# Shaping an antibody interface with ThiS

The target was the thiamine biosynthesis protein ThiS from Vibrionaceae: MTTTTAIQIRVNDKPVEIPADDTTLSALLTQLAMPLDATAVALNDEIVARSAWDATVLSAGDRIALFQAIAGG

The starting binder was an antibody Fv with heavy and light variable domains: VH: EVQLVQSGAEVKKPGESLKISCKGSGYTSPYARYGWVRQMPGKGLEWMGMIQPSIDLTYYSEKFKVQVTISADKSISTAYLQWSSLKASDTAMYYCARTETGKNDLTYYWGQGTLVTVSS VL: DIVMTQTPLSLSVTPGQPASISCRSSQSLEHSNSKISLHWYLQKPGQSPQLLIYEVSKRASGVPDRFSGSGSGTDFTLKISRVEAEDVGVYYCMQGLEWPLTFGQGTKVEIK

The site on ThiS included strand residues Val11 and Lys14, a helix end at Gln31 and Leu32, and a largely nonpolar loop of Ala33, Met34 and Pro35. The heavy chain made most of the starting contacts, while light Trp99 lay against ThiS Met34, Pro35 and Ala38. Numbering is sequential along each chain, and antibody residues are labelled heavy or light.

Structures and outcomes alike were computed rather than measured, with binding judged from each variant's predicted interface. Each mutant was made from, and compared with, the best design up to that point, called the parent sequence.

## Heavy-chain loops along the target's strands

The first mutant had tyrosine in place of heavy Asp56 and glutamate in place of heavy Tyr59. The aspartate had formed a salt bridge with ThiS Lys14, and the original tyrosine had rested against ThiS Gln68. When both swaps were applied, contact with the target was predicted to weaken. The antibody could not be placed reliably, so no new contacts could be read. Losing the charge pair, the aromatic surface or both may have been responsible.

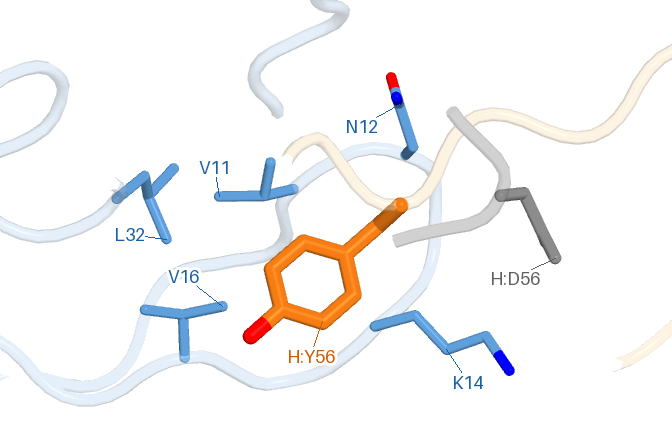
Tyrosine in place of heavy Asp56 near ThiS Asn12 and Lys14, with the old side chain gray, the new one orange and target residues blue. These views use one predicted model apiece and draw its polar contacts as dashes; some don't hold up in repeat predictions, and the text doesn't count them.

The next mutant carried tyrosine in place of heavy Ser54, which had grazed ThiS Lys14, and phenylalanine in place of light His31, which had no lasting contact. Predicted affinity improved, and both swaps entered the parent sequence. Heavy Tyr54 lay across ThiS Lys14, Pro15 and Val16 and hydrogen-bonded to the Pro15 backbone, while light Phe31 had no steady partner in this model. Nearby, heavy Tyr31 gained contact with ThiS Val16 but lost a hydrogen bond to Gln31. A broad ring with a polar tip suits an exposed strand, making heavy Tyr54 the likelier contributor, although neither swap was tested alone.

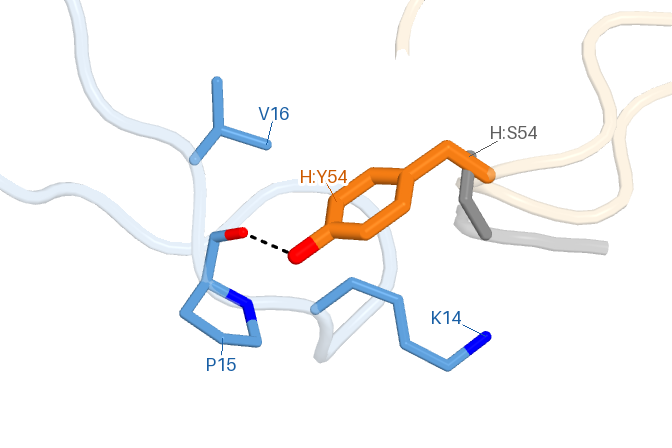
Tyrosine in place of heavy Ser54, with ThiS Lys14, Pro15 and Val16.

Histidine was then put in place of heavy Ile55, which had nestled against ThiS Val11, Asn12 and Met34. By the prediction, this was a large loss for binding, and isoleucine stayed. No dependable bound structure emerged. A flat, polar ring plausibly fitted poorly where a branched hydrocarbon had sat.

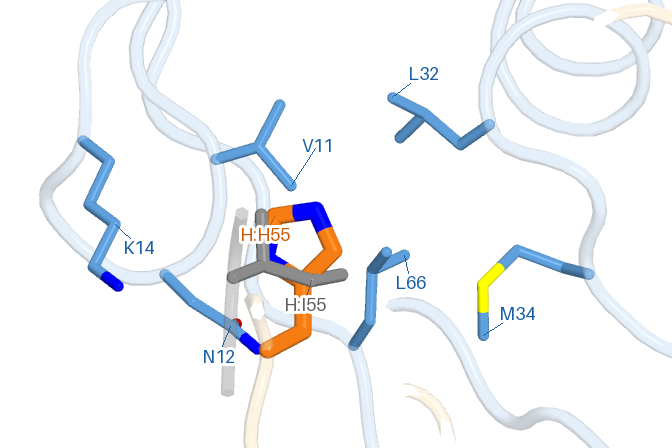
Histidine in place of heavy Ile55, with ThiS Val11, Asn12, Met34 and Leu66.

Another mutant had arginine in place of heavy Tyr31, which had covered ThiS Val16, Gln31 and Leu32 and hydrogen-bonded to the Glu17 backbone. The swap left the modelled hold looser than that of the parent sequence and was dropped. The complex was too uncertain to inspect, but a flexible, charged side chain was probably a poor substitute for a ring on this partly nonpolar patch.

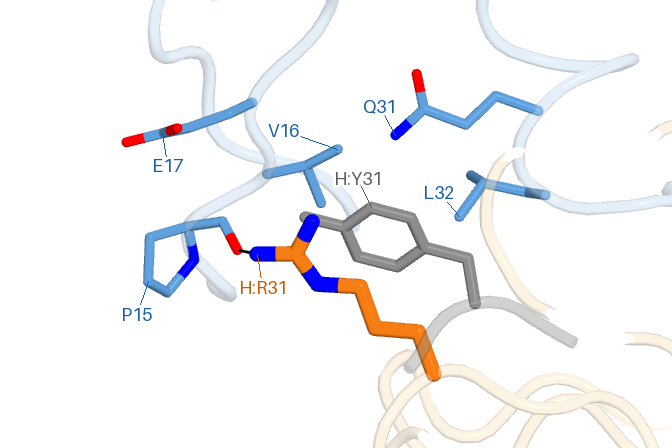
Arginine in place of heavy Tyr31, with ThiS Val16, Glu17, Gln31 and Leu32.

## The CDR3 loops beside ThiS Ala33 and Asp37

Glycine was tried in place of heavy Asn104, which had touched ThiS Ala33 and hydrogen-bonded to the Met34 backbone. According to the model, this probably impaired recognition, so the parent sequence stood. No clear binding geometry was found. Either the missing contacts or the extra backbone freedom of glycine might have mattered.

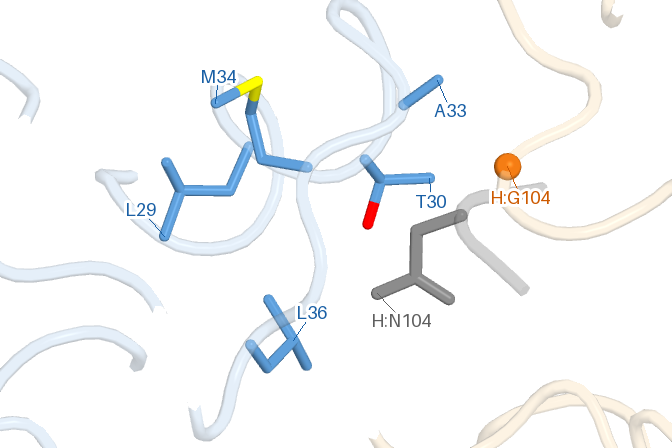
Glycine in place of heavy Asn104, with ThiS Ala33 and Met34.

Lysine in place of heavy Asn104 altered the same neighbour of ThiS Ala33 and Met34. With this swap, the binder was expected to track the parent sequence closely, and it was not adopted. The lysine made no persistent contact, while light Trp99 regained one with ThiS Pro35. The asparagine's contacts therefore seemed dispensable, leaving loop flexibility as the better guess for the glycine result.

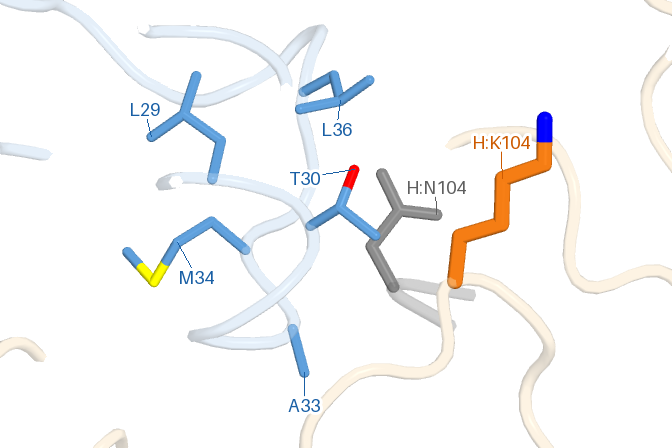
Lysine in place of heavy Asn104, with ThiS Ala33 and Met34.

In CDR-L3, one mutant combined glutamine in place of light Glu98 with threonine in place of light Trp99. The glutamate had pressed against ThiS Asp37, bringing like charges together. The tryptophan had touched ThiS Ala38 and bonded to Asp37 through its own backbone. With these swaps applied, contact was predicted to strengthen greatly, and the mutant became the parent sequence.

Light Gln98 now hydrogen-bonded to ThiS Asp37, and light Thr99 fitted against Pro35 and Ala38. Elsewhere, light Leu97 formed a backbone-to-backbone hydrogen bond with ThiS Asp37, light Phe31 reached ThiS Trp53, and heavy Thr101 bonded to the ThiS Thr30 backbone. Less repulsion and less bulk may together have let the antibody settle closer, though their shares could not be separated.

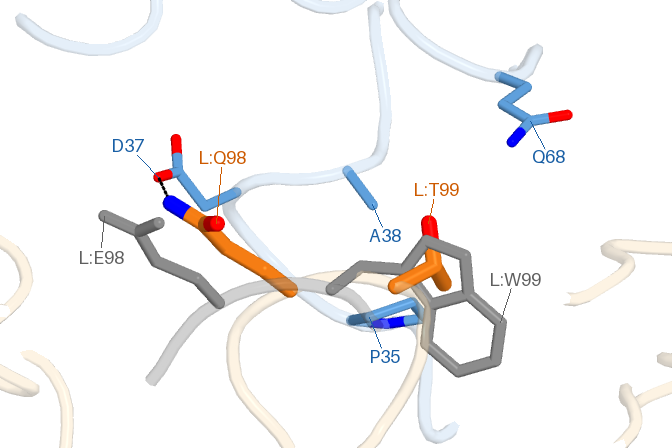
Threonine in place of light Trp99 and glutamine in place of light Glu98, with ThiS Pro35, Asp37 and Ala38.

## Contacts along the target's helices

Aspartate was next put in place of both heavy Tyr31 and heavy Thr101. The tyrosine had still engaged ThiS Val16, Glu17, Gln31 and Leu32, while the threonine had met Thr30 and Gln31. Computed affinity was sharply reduced, and neither swap was kept. Heavy Asp31 only skimmed the surface, heavy Asp101 had no stable contact, and the salt bridge to ThiS Lys14 disappeared, as did light-chain contacts with Trp53 and the Asp37 backbone. Carboxylates are costly to bury and cannot donate hydrogen bonds to backbone carbonyls, which may explain the disruption.

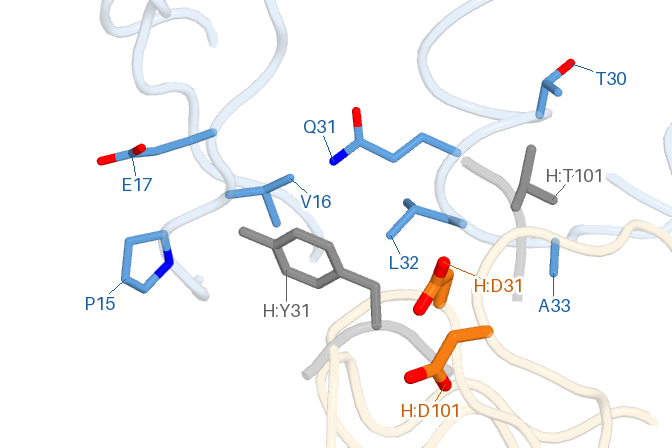
Aspartate in place of heavy Tyr31 and heavy Thr101, with ThiS Val16, Thr30, Gln31 and Leu32.

The following mutant had valine in place of light Phe31, whose ring by now lay among ThiS Leu36, Asp37, Arg50 and Trp53. The calculation counted this a loss for binding, and phenylalanine remained. Valine merely brushed ThiS Arg50, apparently too short to span the patch.

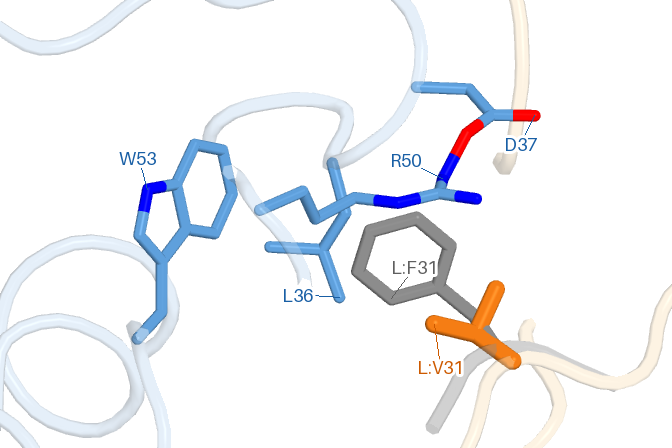
Valine in place of light Phe31, with ThiS Leu36, Asp37, Arg50 and Trp53.

## CDR-H2 and the light-chain loops

Leucine in place of heavy Tyr59 was paired with isoleucine in place of light Ser34. The tyrosine had contacted ThiS Met34, Pro35, Ala38 and Gln68 and hydrogen-bonded to Thr39, whereas the serine had just reached Leu36 and Asp54. The pair left the predicted hold much looser and was discarded. Heavy Leu59 lacked the contacts with ThiS Ala38 and Thr39, light Ile34 met ThiS Ser26 and Leu36, and light Leu97 shifted its packing from ThiS Asp37 to Leu36. Losing the tyrosine's reach and hydroxyl was a plausible cause, but the light swap may have contributed.

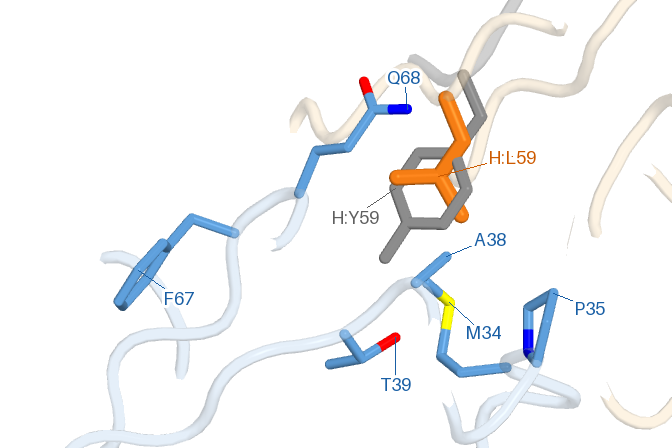
Leucine in place of heavy Tyr59, with ThiS Met34, Pro35, Ala38, Thr39 and Gln68.

Methionine was tried in place of heavy Ile55, which had touched ThiS Val11 and Asn12 and bonded to the latter through its backbone. In the model, this probably impaired recognition severely, and isoleucine was retained. Methionine additionally reached ThiS Leu32 and Leu66, but the hydrogen bond was gone. Taken with the histidine mutant, this suggested that a compact, branched shape mattered more than hydrophobicity alone.

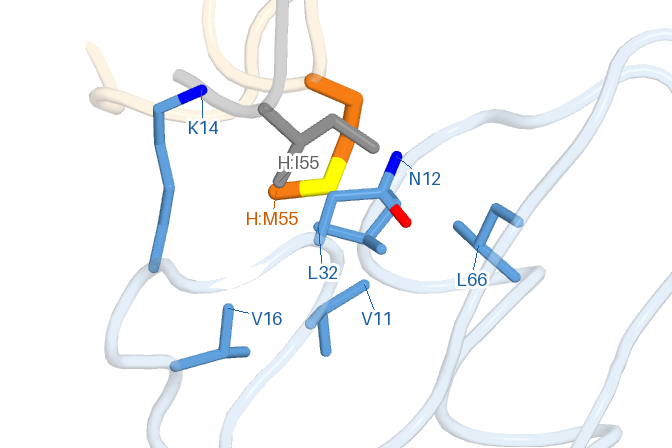
Methionine in place of heavy Ile55, with ThiS Val11, Asn12, Leu32 and Leu66.

Another mutant had aspartate in place of light Asn33 and tyrosine in place of light Leu97. Their backbones had bonded to ThiS Asp54 and Asp37 respectively, and the leucine had also leaned on Asp37. With both swaps included, the binder was expected to underperform the parent sequence, which stayed unchanged. Light Asp33 lost its hydrogen bond and set a negative charge beside ThiS Asp54. Light Tyr97 kept its bond but lost the packing. Either change could have outweighed a new contact between heavy Tyr59 and ThiS Thr39.

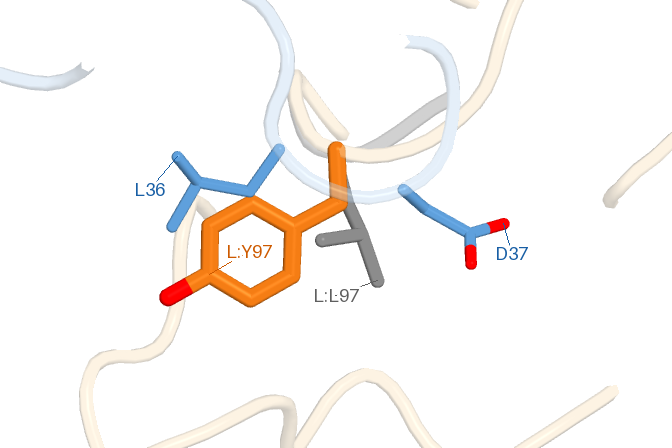
Tyrosine in place of light Leu97, with ThiS Leu36 and Asp37.

Asparagine in place of heavy Thr58 came with phenylalanine in place of light Ser34. Both old residues had made only glancing contact, the threonine with ThiS Gln68 and the serine with Leu36 and Asp54. When the swaps were applied, binding was predicted to weaken, and they were set aside. Yet the heavy Asn58 backbone bonded to ThiS Gln68, and light Phe34 lay against ThiS Ser26, Leu36 and Trp53. These added contacts did not explain the result.

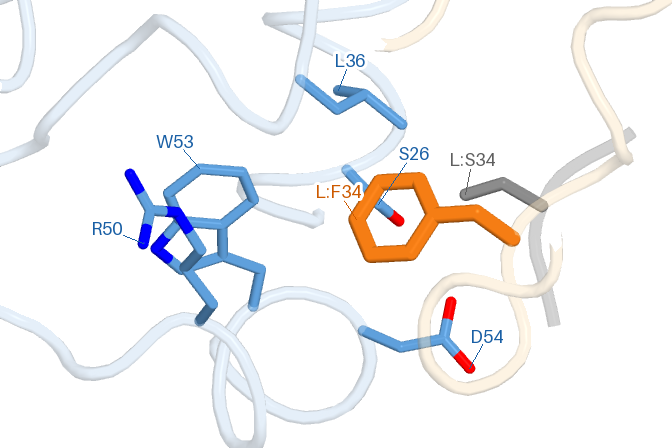
Phenylalanine in place of light Ser34, with ThiS Ser26, Leu36 and Trp53.

Next came tryptophan in place of heavy Met50 and valine in place of light Thr99. The methionine had rested on ThiS Met34 and Pro35, and the threonine on Pro35 and Ala38. Predicted affinity was greatly reduced, and both swaps were rejected. The model found no convincing arrangement of the partners. Since valine and threonine are similar in size, crowding by tryptophan seemed likelier, although loss of the hydroxyl could not be excluded.

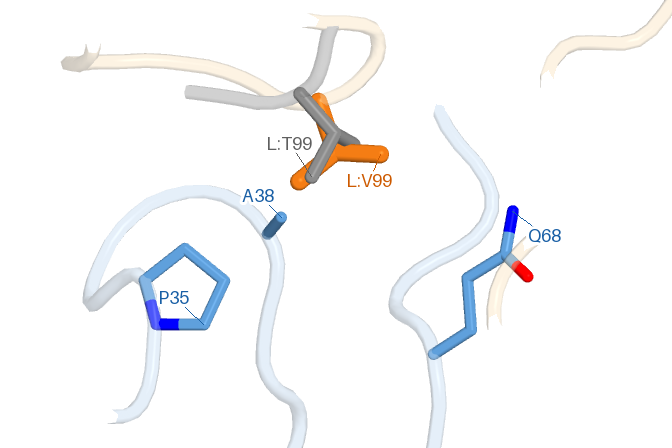
Valine in place of light Thr99, with ThiS Pro35, Ala38 and Gln68.

## Heavy-chain positions near ThiS Ala33 and Gln68

In CDR-H3, valine was put in place of heavy Thr99, which had scarcely reached ThiS Ala33. As modelled, this was a gain for binding, and it joined the parent sequence. Heavy Val99 sat against ThiS Ala33, and heavy Thr101 added a hydrogen bond to the ThiS Gln31 backbone. Exchanging a hydroxyl for a methyl group probably gave the alanine a more suitable nonpolar neighbour with little change in shape.

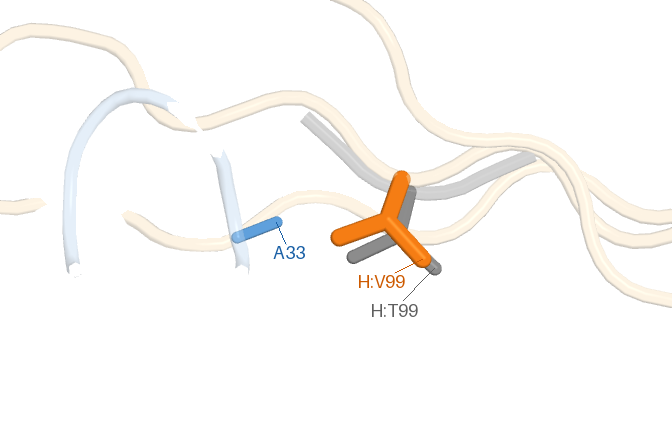
Valine in place of heavy Thr99, with ThiS Ala33.

Proline was tried in place of heavy Thr58, at the fringe of ThiS Gln68. It left the computed hold looser and was not carried forward. Its own contact stayed marginal, but the heavy Ile55 bond to ThiS Asn12, the heavy Asp56 salt bridge to ThiS Lys14 and the heavy Thr101 bond to ThiS Gln31 were lost. Proline restricts the backbone and may have distorted CDR-H2.

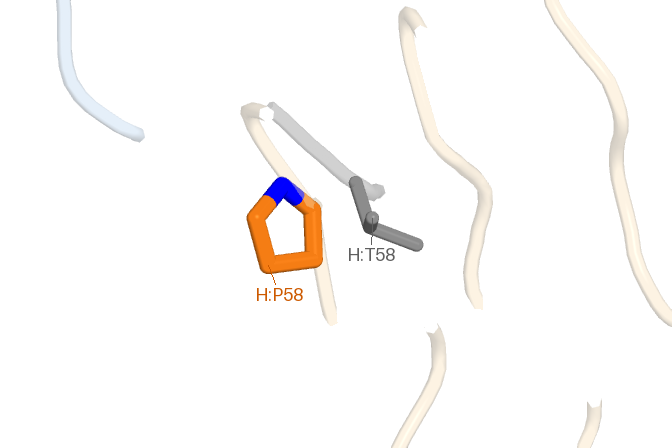
Proline in place of heavy Thr58, with no ThiS residue close enough to be drawn.

## The whole interface

The best design overall was the heavy Val99 mutant, which also carried heavy Tyr54 and light Phe31, Gln98 and Thr99: VH: EVQLVQSGAEVKKPGESLKISCKGSGYTSPYARYGWVRQMPGKGLEWMGMIQPYIDLTYYSEKFKVQVTISADKSISTAYLQWSSLKASDTAMYYCARVETGKNDLTYYWGQGTLVTVSS VL: DIVMTQTPLSLSVTPGQPASISCRSSQSLEFSNSKISLHWYLQKPGQSPQLLIYEVSKRASGVPDRFSGSGSGTDFTLKISRVEAEDVGVYYCMQGLQTPLTFGQGTKVEIK

It was predicted to bind far better than the starting antibody, with moderate confidence in the modelled interface.

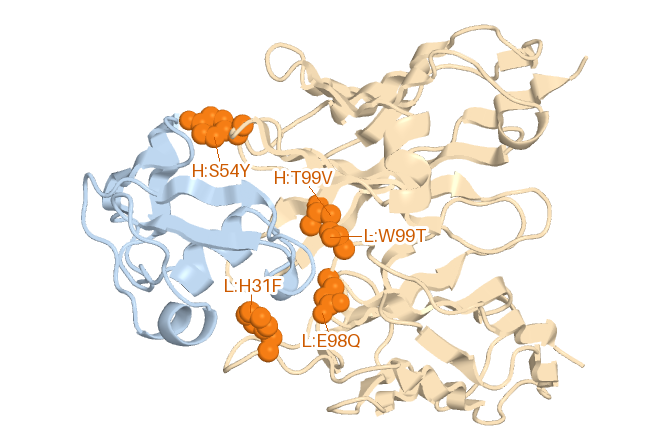
The final complex, with ThiS pale blue, the antibody pale orange and side chains that differ from the start as orange spheres.

The predictions favored aromatic rings on the broad patches of ThiS: heavy Tyr31 and Tyr54 around the target's Val16, heavy Tyr59 across its Pro35 and Gln68, and light Phe31 by its Trp53. They favored modestly sized nonpolar side chains between these, with heavy Ile55 at ThiS Val11, heavy Val99 at ThiS Ala33, and heavy Met50 and Leu57 at ThiS Met34. Among polar residues, the preferred design paired acidic heavy Asp56 with ThiS Lys14, offered heavy Thr101 to the helix backbone, and faced ThiS Asp37 and Asp54 with neutral light Gln98, Ser32 and Asn33, keeping light Thr99 small.

The models disfavored glycine at heavy 104, proline at heavy 58, arginine at heavy 31, valine at light 31 and both replacements of heavy Ile55. On the less direct evidence of paired swaps, they also argued against acids near the target's aspartates or its Thr30 to Leu32 helix end, and against added bulk at heavy 50 or light 34.